Side-chain preferences of an antibody Fv directed at a molybdopterin synthase sulfur carrier subunit

The starting design was an antibody Fv modelled against the molybdopterin synthase sulfur carrier subunit from Verrucomicrobiota. All structures and outcomes described here came from computation, and no affinity was measured.

Target sequence: MQITILYFAQLAELAGKTEEQRHVDSSSVEQLYHSLKEDYTFPHSFDAIQVAINHELTPEGRPLQDGDTLTFLPPMTGG

Starting design: VH: QVQLKESGPGLVAPSQSLSITCTVSGFSLTSAHVNWVRQPPGKGLEWLGMINLKGNTSYNSALKSRLSISKDNSKSQVFLKMNSLHTDDTARYYCARTEIIAADYWGQGTTLTVSS VL: DIQMTQSPASLSASVGETVTITCRASGNIRNVVAWYQQKQGKSPQLLVYYMATLADGVPSRFSGSGSGTQYSLKINSLQPEDFGSYYCQHSYRTPYTFGGGTKLEIK

Predicted structure:
Amino acid sequence: MQITILYFAQLAELAGKTEEQRHVDSSSVEQLYHSLKEDYTFPHSFDAIQVAINHELTPEGRPLQDGDTLTFLPPMTGG
Amino acid sequence: QVQLKESGPGLVAPSQSLSITCTVSGFSLTSAHVNWVRQPPGKGLEWLGMINLKGNTSYNSALKSRLSISKDNSKSQVFLKMNSLHTDDTARYYCARTEIIAADYWGQGTTLTVSS
Amino acid sequence: DIQMTQSPASLSASVGETVTITCRASGNIRNVVAWYQQKQGKSPQLLVYYMATLADGVPSRFSGSGSGTQYSLKINSLQPEDFGSYYCQHSYRTPYTFGGGTKLEIK
Repeated sequence: MQITILYFAQLAELAGKTEEQRHVDSSSVEQLYHSLKEDYTFPHSFDAIQVAINHELTPEGRPLQDGDTLTFLPPMTGG
Repeated sequence: QVQLKESGPGLVAPSQSLSITCTVSGFSLTSAHVNWVRQPPGKGLEWLGMINLKGNTSYNSALKSRLSISKDNSKSQVFLKMNSLHTDDTARYYCARTEIIAADYWGQGTTLTVSS
Repeated sequence: DIQMTQSPASLSASVGETVTITCRASGNIRNVVAWYQQKQGKSPQLLVYYMATLADGVPSRFSGSGSGTQYSLKINSLQPEDFGSYYCQHSYRTPYTFGGGTKLEIK
């Protein structure tokens, strides 16, 4: 399936881009995040980030569907 | 440059239906979602609903039986319909773009008066 | 549904003072809160999102803070142009409810 990924704040800096398209074989958001974390050296575990699907935060999660736009939001670090 | 502009009937009788059009420019309706928000005179902001980039909708729980949001991506237009109007629906109606989690661009709003 | 309880409903302060406006969510919103300023007769404008991120062009005298269910907007060194109404909103789960608003009047 084809997924659009949007990177926010620190994650955009680490990825060196704000947007990316990927073909994925698994519908697991967590598996996709682990792959991206490995590729770009993201410091956060999956349970520390927030996931938005099609511009809506999806706290309960769901399987990815073809054409989904996926956004990962890093945790806010206190100042 | 991102702009949103609401256009509506201004004055409508009770029990009739409202139709407001939000015309957008400077972004694609396939890349962001649009919220509808209203503000009765002298009162606060009330979220009405939204349509996401895929065309899925969500609505204010108290109003959802009377609300319908749709869009035409090719015309860059988002539509708000509200049925069974009553005088409490008198308000300024805004459309606003949300790219991720906050409404970063707002239209100027359009006033609806519901009066006999 | 998650409700936002905003306080105070109105506030008077002098130029140069520091003010704090608070919002309490009826459930955890994991910092997914935004703050808007609305000047009389104008559309709302985004000030802060994702708890503490300033929108483009917003002066650094504005700051957001909080966690869990408790969030605040702070305005340091209040300026005459800061008078108007302020609203919090969460966007954690639909419906994306607003707080009741705070009218800030400059003495």

Numbering is sequential along each chain rather than by an antibody scheme. Binder residues are prefixed VH or VL, and unprefixed residues belong to the target.

The VH domain gathered around the target loop spanning Asn54 to Glu56, with the backbones of VH Ser31 and VH Glu99 hydrogen-bonded to His55. In CDR-H3, VH Ile100 and VH Ile101 lay against Phe8 and Leu73, respectively. VL Tyr50 rested on Leu73 and Met76 and hydrogen-bonded to Gln50 and the Pro74 backbone. CDR-L1 reached Gln50 and Leu57, and CDR-L3 reached Pro59 and Glu60. Each variant was made from, and compared with, the best design up to that point, termed the parent.

1. In the VH A32L + VH E99Y variant, the predicted interaction with the target was strengthened. VH Ala32 in CDR-H1 had made no steady contact, whereas leucine packed on His55. The CDR-H3 tyrosine lay against Leu6 and His55, while backbone hydrogen bonding to His55 passed from VH Ser31 and VH Glu99 to VH Ile100. Larger, uncharged side chains probably covered this surface better, although the two contributions could not be separated. This variant became the parent.

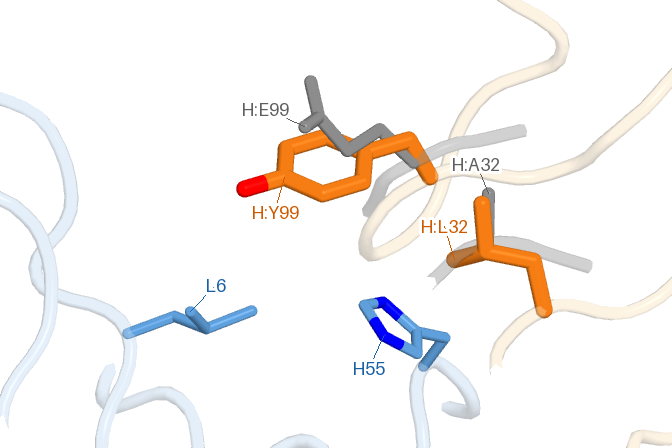
VH E99Y and VH A32L beside Leu6 and His55, with old side chains in gray, new ones in orange and target residues in blue. In every panel, a dashed line is a polar contact in that particular model; the discussion ignores those that don't recur across predictions.

2. For VH K54H + VH Y99M, the computed affinity declined sharply. In CDR-H2, histidine removed a positive charge that had sat close to Arg62, and it hydrogen-bonded to Asn54. Methionine, however, retained none of the packing of VH Tyr99 on Leu6 and His55. The loss of that broad ring may have outweighed any benefit from the histidine, and the parent was kept.

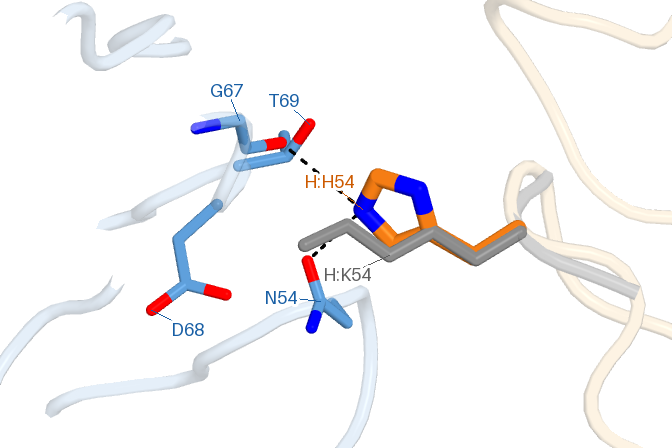
VH K54H with Asn54, Gly67, Asp68 and Thr69, the old binder laid onto the new pose.

3. The prediction for VL R30E + VL S91N was much worse binding. Glutamate kept the CDR-L1 backbone hydrogen bond to Gln50, and the CDR-L3 asparagine, like the serine before it, only grazed Leu57. Elsewhere, VL Tyr50 lost its bond to the Leu73 backbone and VL Thr53 left Phe8. Reversing the charge may have been unfavorable against a site bearing Glu56 and Glu60, but the direct contacts did not explain the decline. Neither mutation was retained.

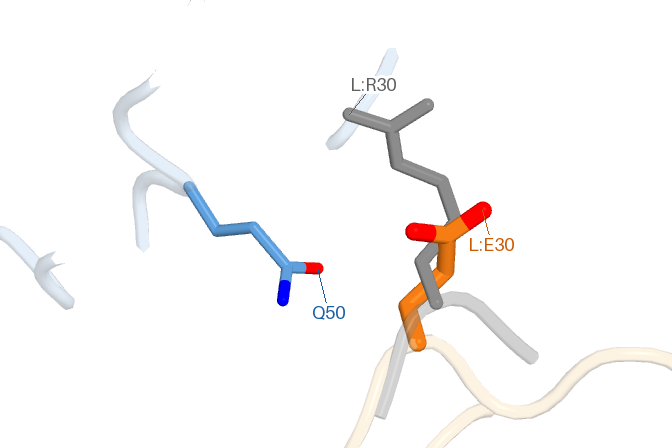
VL R30E beside Gln50.

4. VL T53V + VL T94S was predicted to be a better binder. In CDR-L2, VL Thr53 had touched Phe8, and valine reached Met76 as well; exchanging a hydroxyl for a methyl plausibly suited these nonpolar neighbors. VL position 94 had no steady contact with either side chain. A salt bridge also appeared between VH Lys54 and Asp68, as did a hydrogen bond between VL Tyr96 and Glu56. Both mutations passed into the new parent.

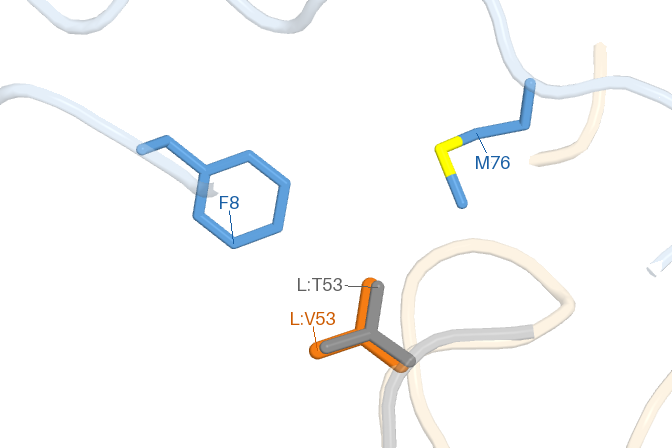
VL T53V beside Phe8 and Met76.

5. The VL Y50H + VL Y96F variant was expected to bind far less avidly than the parent. Histidine preserved the packing of VL Tyr50 on Phe8, Leu73 and Met76 and its bond to the Pro74 backbone, but not the bonds to Gln50 and the Leu73 backbone. Phenylalanine, lacking the hydroxyl of VL Tyr96, lost Glu56. Both losses suggested that the tyrosines served as polar partners as well as rings. The parent stood.

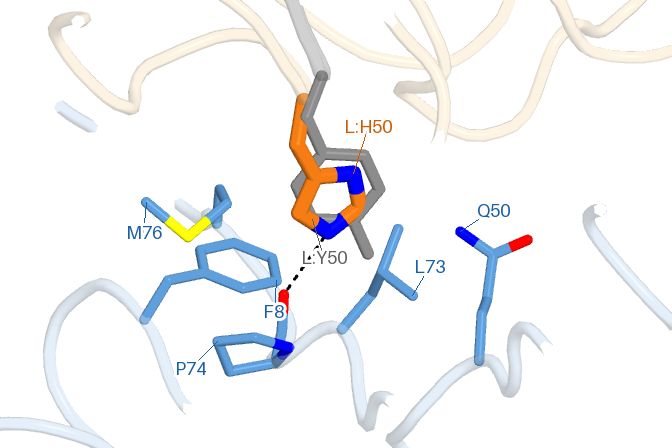
VL Y50H with Phe8, Gln50, Leu73, Pro74 and Met76.

6. Variant VH A102R gave approximate parity in predicted affinity. The CDR-H3 alanine had no steady contact, and arginine merely brushed Phe8. VH Ile100 gained packing on Leu6 and VH Ile101 a backbone-to-backbone bond with His55, without evident benefit. The position appeared peripheral enough to tolerate a long, charged side chain, and the mutation was not adopted.

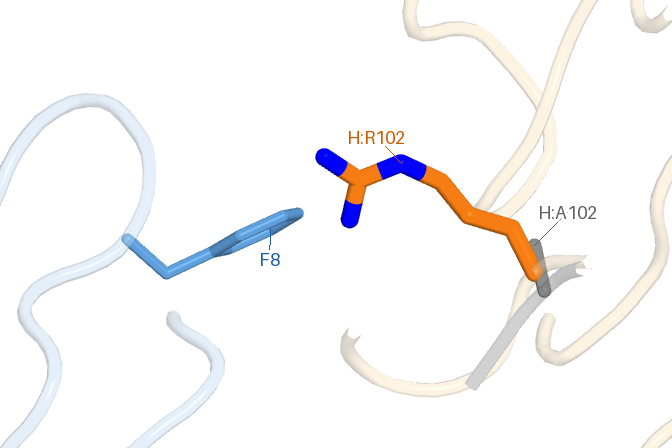
VH A102R beside Phe8.

7. In VL Y92W + VL Y96G, the modelled interaction was weakened. Tryptophan packed on Leu57 and Pro59, as VL Tyr92 had done. Glycine removed the side chain that had hydrogen-bonded to Glu56, and VH Ile101 also lost Leu73. These losses offered a possible explanation, but either CDR-L3 mutation could have been responsible. The parent was unchanged.

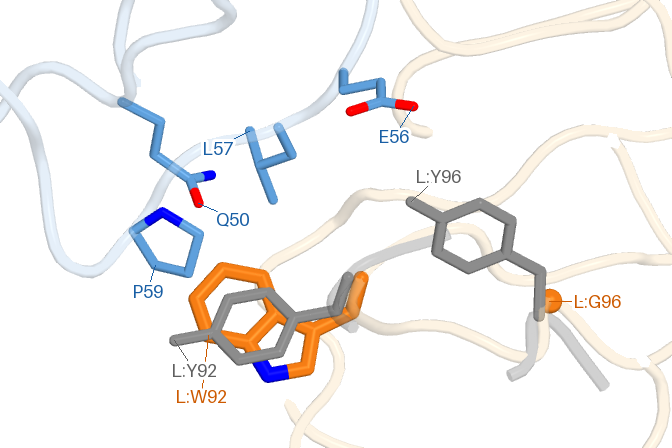
VL Y92W and VL Y96G with Gln50, Glu56, Leu57 and Pro59.

8. For VL V32F + VL A52F, the predicted affinity fell steeply. VL Val32 had touched only Leu57, and phenylalanine added Gln50 and Leu73. VL Ala52 had grazed Met76, whereas its replacement covered Ala9, Pro75 and Met76. Meanwhile, VH Ile101 lost Leu73, VL Tyr50 lost Met76, and the salt bridge from VH Lys54 to Asp68 disappeared. The new rings seemed to crowd out established contacts, and both were discarded.

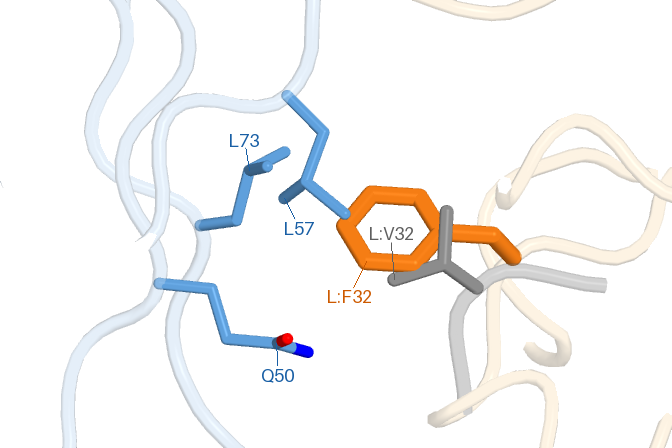
VL V32F with Gln50, Leu57 and Leu73.

9. The computed result for VL Y92W alone was worse binding. Tryptophan again occupied the place of tyrosine on Leu57 and Pro59, so the contacts did not account for the difference; the larger indole may simply have fitted less well. The decline in variant 7 therefore could not be assigned to the glycine alone. VL Tyr92 was retained.

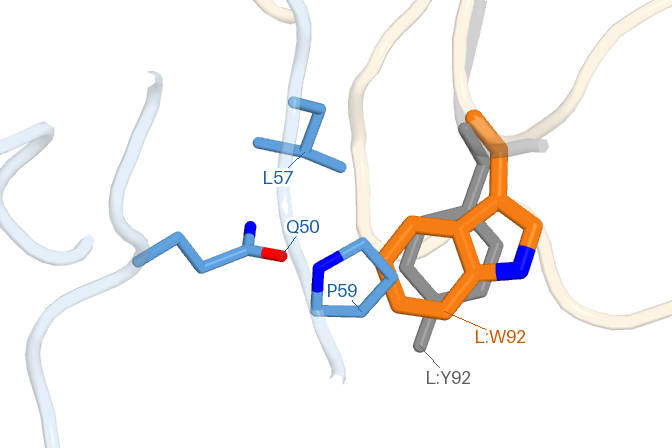
VL Y92W with Gln50, Leu57 and Pro59.

10. VH L53T + VL Y50T was expected to be a far worse binder. In the parent, VH Leu53 packed on Asn54, while VL Tyr50 joined the Phe8, Leu73 and Met76 surface to nearby polar groups. The variant could not be placed reliably on the target, so its contacts were unknown. Threonine was presumably too short to replace the tyrosine, though the VH mutation may have contributed. The parent was kept.

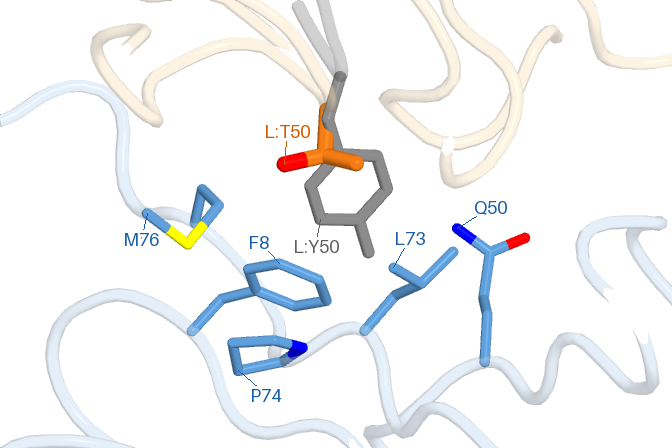
VL Y50T with Phe8, Gln50, Leu73, Pro74 and Met76.

11. The VL A52L + VL Y92H variant was predicted to bind less avidly than the parent. Leucine turned the marginal contact of VL Ala52 into packing on Met76 and Thr77, while the smaller ring of histidine held Leu57 but lost Pro59. As in variant 8, extra bulk at VL position 52 accompanied a decline, although it was never tested alone. Neither mutation was carried forward.

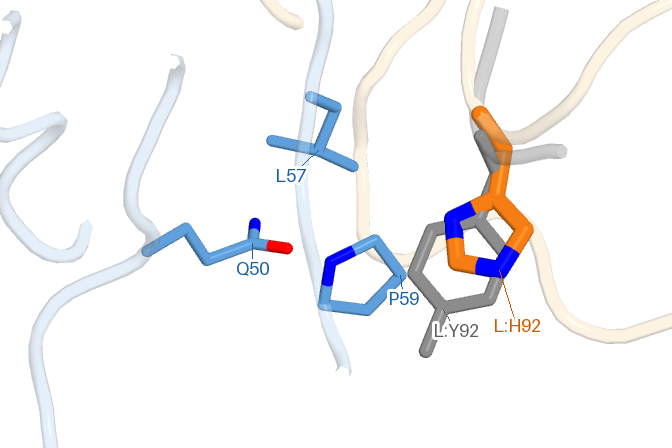
VL Y92H with Gln50, Leu57 and Pro59.

12. Variant VH I100P + VL Y92I came out roughly level with the parent in predicted affinity. Proline kept Phe8 and the backbone bond to His55 but gave up Thr71, and isoleucine kept Leu57 but not Pro59. VH Tyr99 lost its packing on His55 and VL Arg93 its salt bridge to Glu60, while VL Tyr50 gained packing on Pro74. The lost contacts thus appeared dispensable in this combination. The parent stayed in place.

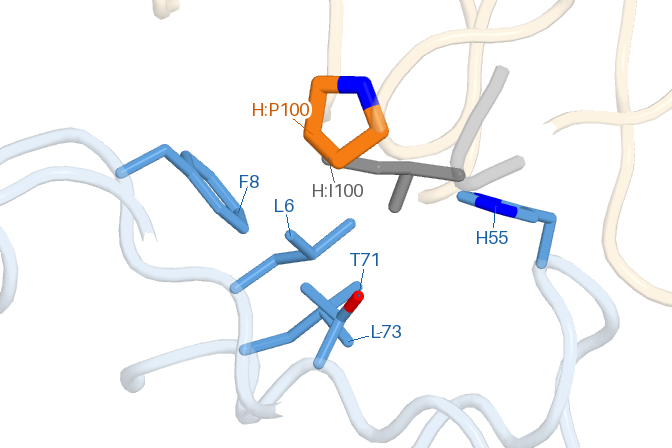
VH I100P with Leu6, Phe8, His55, Thr71 and Leu73.

13. In VH I100L + VL R93E, the computed interaction was weakened. Leucine maintained the contacts of VH Ile100 and added Leu6. Glutamate abolished the salt bridge from VL Arg93 to Glu60, and that from VH Lys54 to Asp68 also lapsed. Since variant 12 had tolerated losing the Glu60 bridge, repulsion from the introduced acid was a plausible additional cost. The variant was set aside.

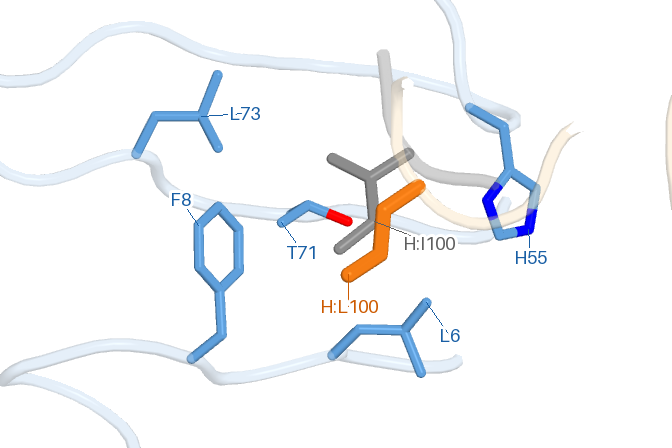
VH I100L with Leu6, Phe8, His55, Thr71 and Leu73.

14. For VH Y99D + VL Y50T, the expected affinity dropped markedly. Small polar side chains replaced both the ring on Leu6 and His55 and the ring on Phe8, Leu73 and Met76, and no dependable binding orientation emerged. Sharing VL Y50T with variant 10 implicated that mutation, but an aspartate also seemed ill suited to covering Leu6. Both tyrosines were kept.

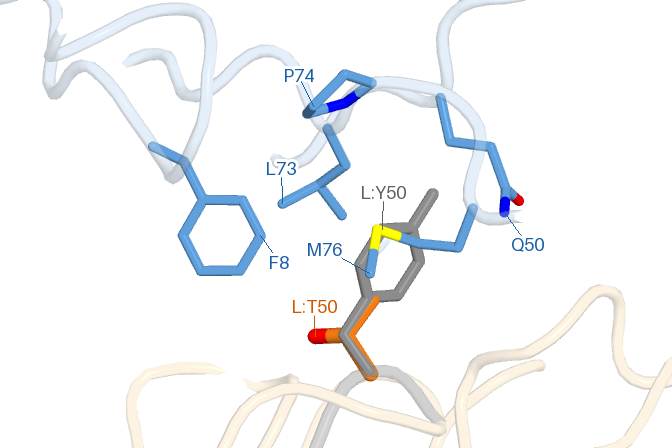
VL Y50T with Phe8, Gln50, Leu73, Pro74 and Met76, the variant laid onto the earlier design's pose.

15. The prediction for VH I100H + VL V53F was much worse binding. Histidine kept Phe8 and the backbone bond to His55, but exchanged Thr71 for Leu6, which VH Tyr99 no longer touched. Phenylalanine added Ala9 to the Phe8 and Met76 contacts of VL Val53. A polar imidazole on a hydrophobic surface, or crowding by rings on either side of Phe8, could have been the cause. The parent stood.

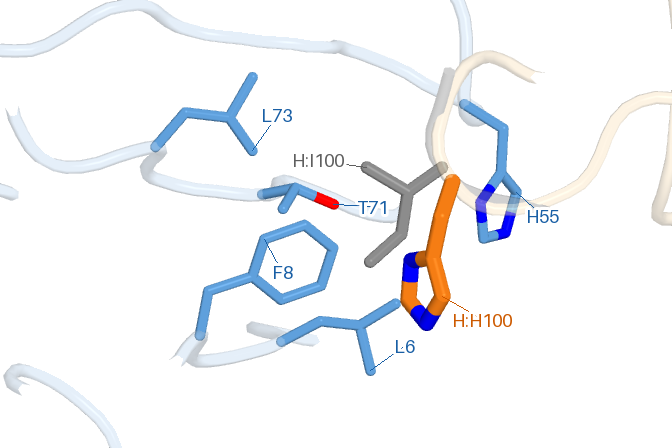
VH I100H with Leu6, Phe8, His55, Thr71 and Leu73.

16. VH L53N + VL R30D was modelled as a far poorer binder. Asparagine packed on Asn54, as leucine had, and added a hydrogen bond. Aspartate kept the backbone bond to Gln50 but lost the packing that arginine had supplied there. VH Ile101 also left Leu73, and the Glu60 salt bridge broke. Together with variant 3, this suggested that an acid was unwelcome at VL position 30, though neither variant isolated it. Both mutations were dropped.

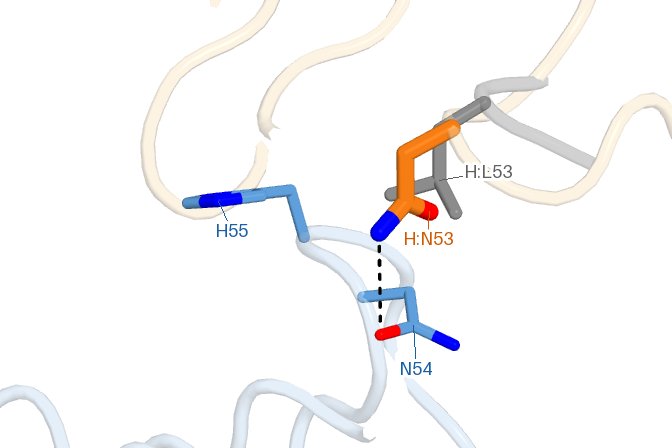
VH L53N beside Asn54 and His55.

17. The VL M51A + VL V53T variant was predicted to bind less avidly than the parent. VL Met51 and VL Val53 had both packed on Met76; alanine made no steady contact, and the restored threonine touched only Phe8. Consistent with variant 4, nonpolar coverage of Met76 by CDR-L2 appeared useful. The parent was retained.

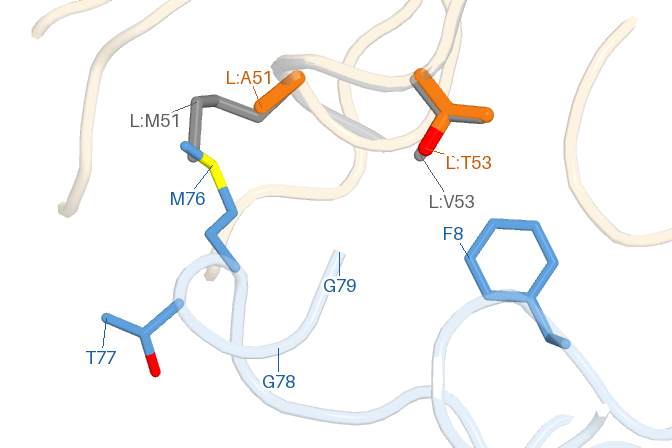
VL V53T and VL M51A with Phe8, Met76, Thr77, Gly78 and Gly79.

18. Variant VH H33N gave a gain in predicted affinity. The CDR-H1 histidine had packed on His55, whereas asparagine hydrogen-bonded to the backbone of Asn54. With VH Leu32 and VH Tyr99 already covering His55, a compact amide that satisfied the target backbone was probably worth more than another ring. The gain belonged to this single mutation, which was adopted.

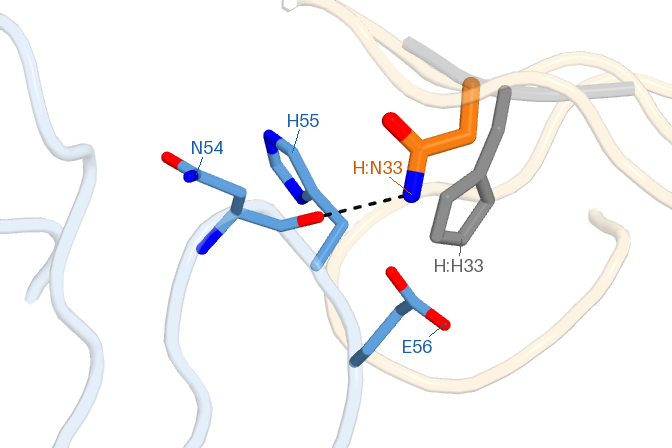
VH H33N with Asn54, His55 and Glu56.

Variant 18 was the best design overall. It carried VH A32L + VH H33N + VH E99Y and VL T53V + VL T94S, had a confidently modelled interface, and was predicted to bind far better than the starting design.

Final design: VH: QVQLKESGPGLVAPSQSLSITCTVSGFSLTSLNVNWVRQPPGKGLEWLGMINLKGNTSYNSALKSRLSISKDNSKSQVFLKMNSLHTDDTARYYCARTYIIAADYWGQGTTLTVSS VL: DIQMTQSPASLSASVGETVTITCRASGNIRNVVAWYQQKQGKSPQLLVYYMAVLADGVPSRFSGSGSGTQYSLKINSLQPEDFGSYYCQHSYRSPYTFGGGTKLEIK

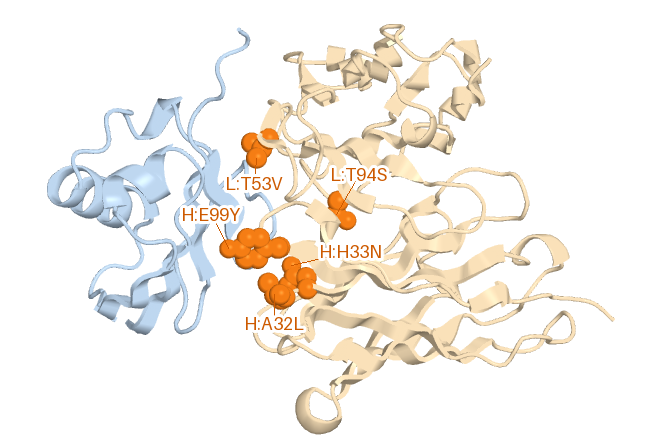
The final complex, with the target in pale blue, the binder in pale orange and side chains differing from the start as orange spheres.

Overall, the predictions favored close nonpolar coverage of Leu6, Phe8, Leu73 and Met76, combined with hydrogen bonding to the Asn54 to Glu56 loop. In VH, this meant tyrosine at 99 over Leu6 and His55, leucine at 32 against His55, asparagine at 33 for the Asn54 backbone, and aliphatic residues at 100 and 101. In VL, it meant tyrosine at 50, supplying both packing and hydrogen bonds, with methionine at 51 and valine at 53 on Met76. VL Tyr96 provided a hydroxyl for Glu56, VL Tyr92 covered Leu57 and Pro59, and VH Lys54 and VL Arg93 complemented Asp68 and Glu60.

The predictions disfavored replacing VL Tyr50 or VH Tyr99, placing acids at VL 30 or 93, adding bulk at VL 32, 52 or 53, and putting histidine at VH 100 or tryptophan at VL 92. Most of these preferences were inferred from paired mutations; only VH H33N, VL Y92W and the neutral VH A102R were tested singly. Larger side chains often touched more of the target without improving predicted binding, particularly when they came at the expense of existing contacts.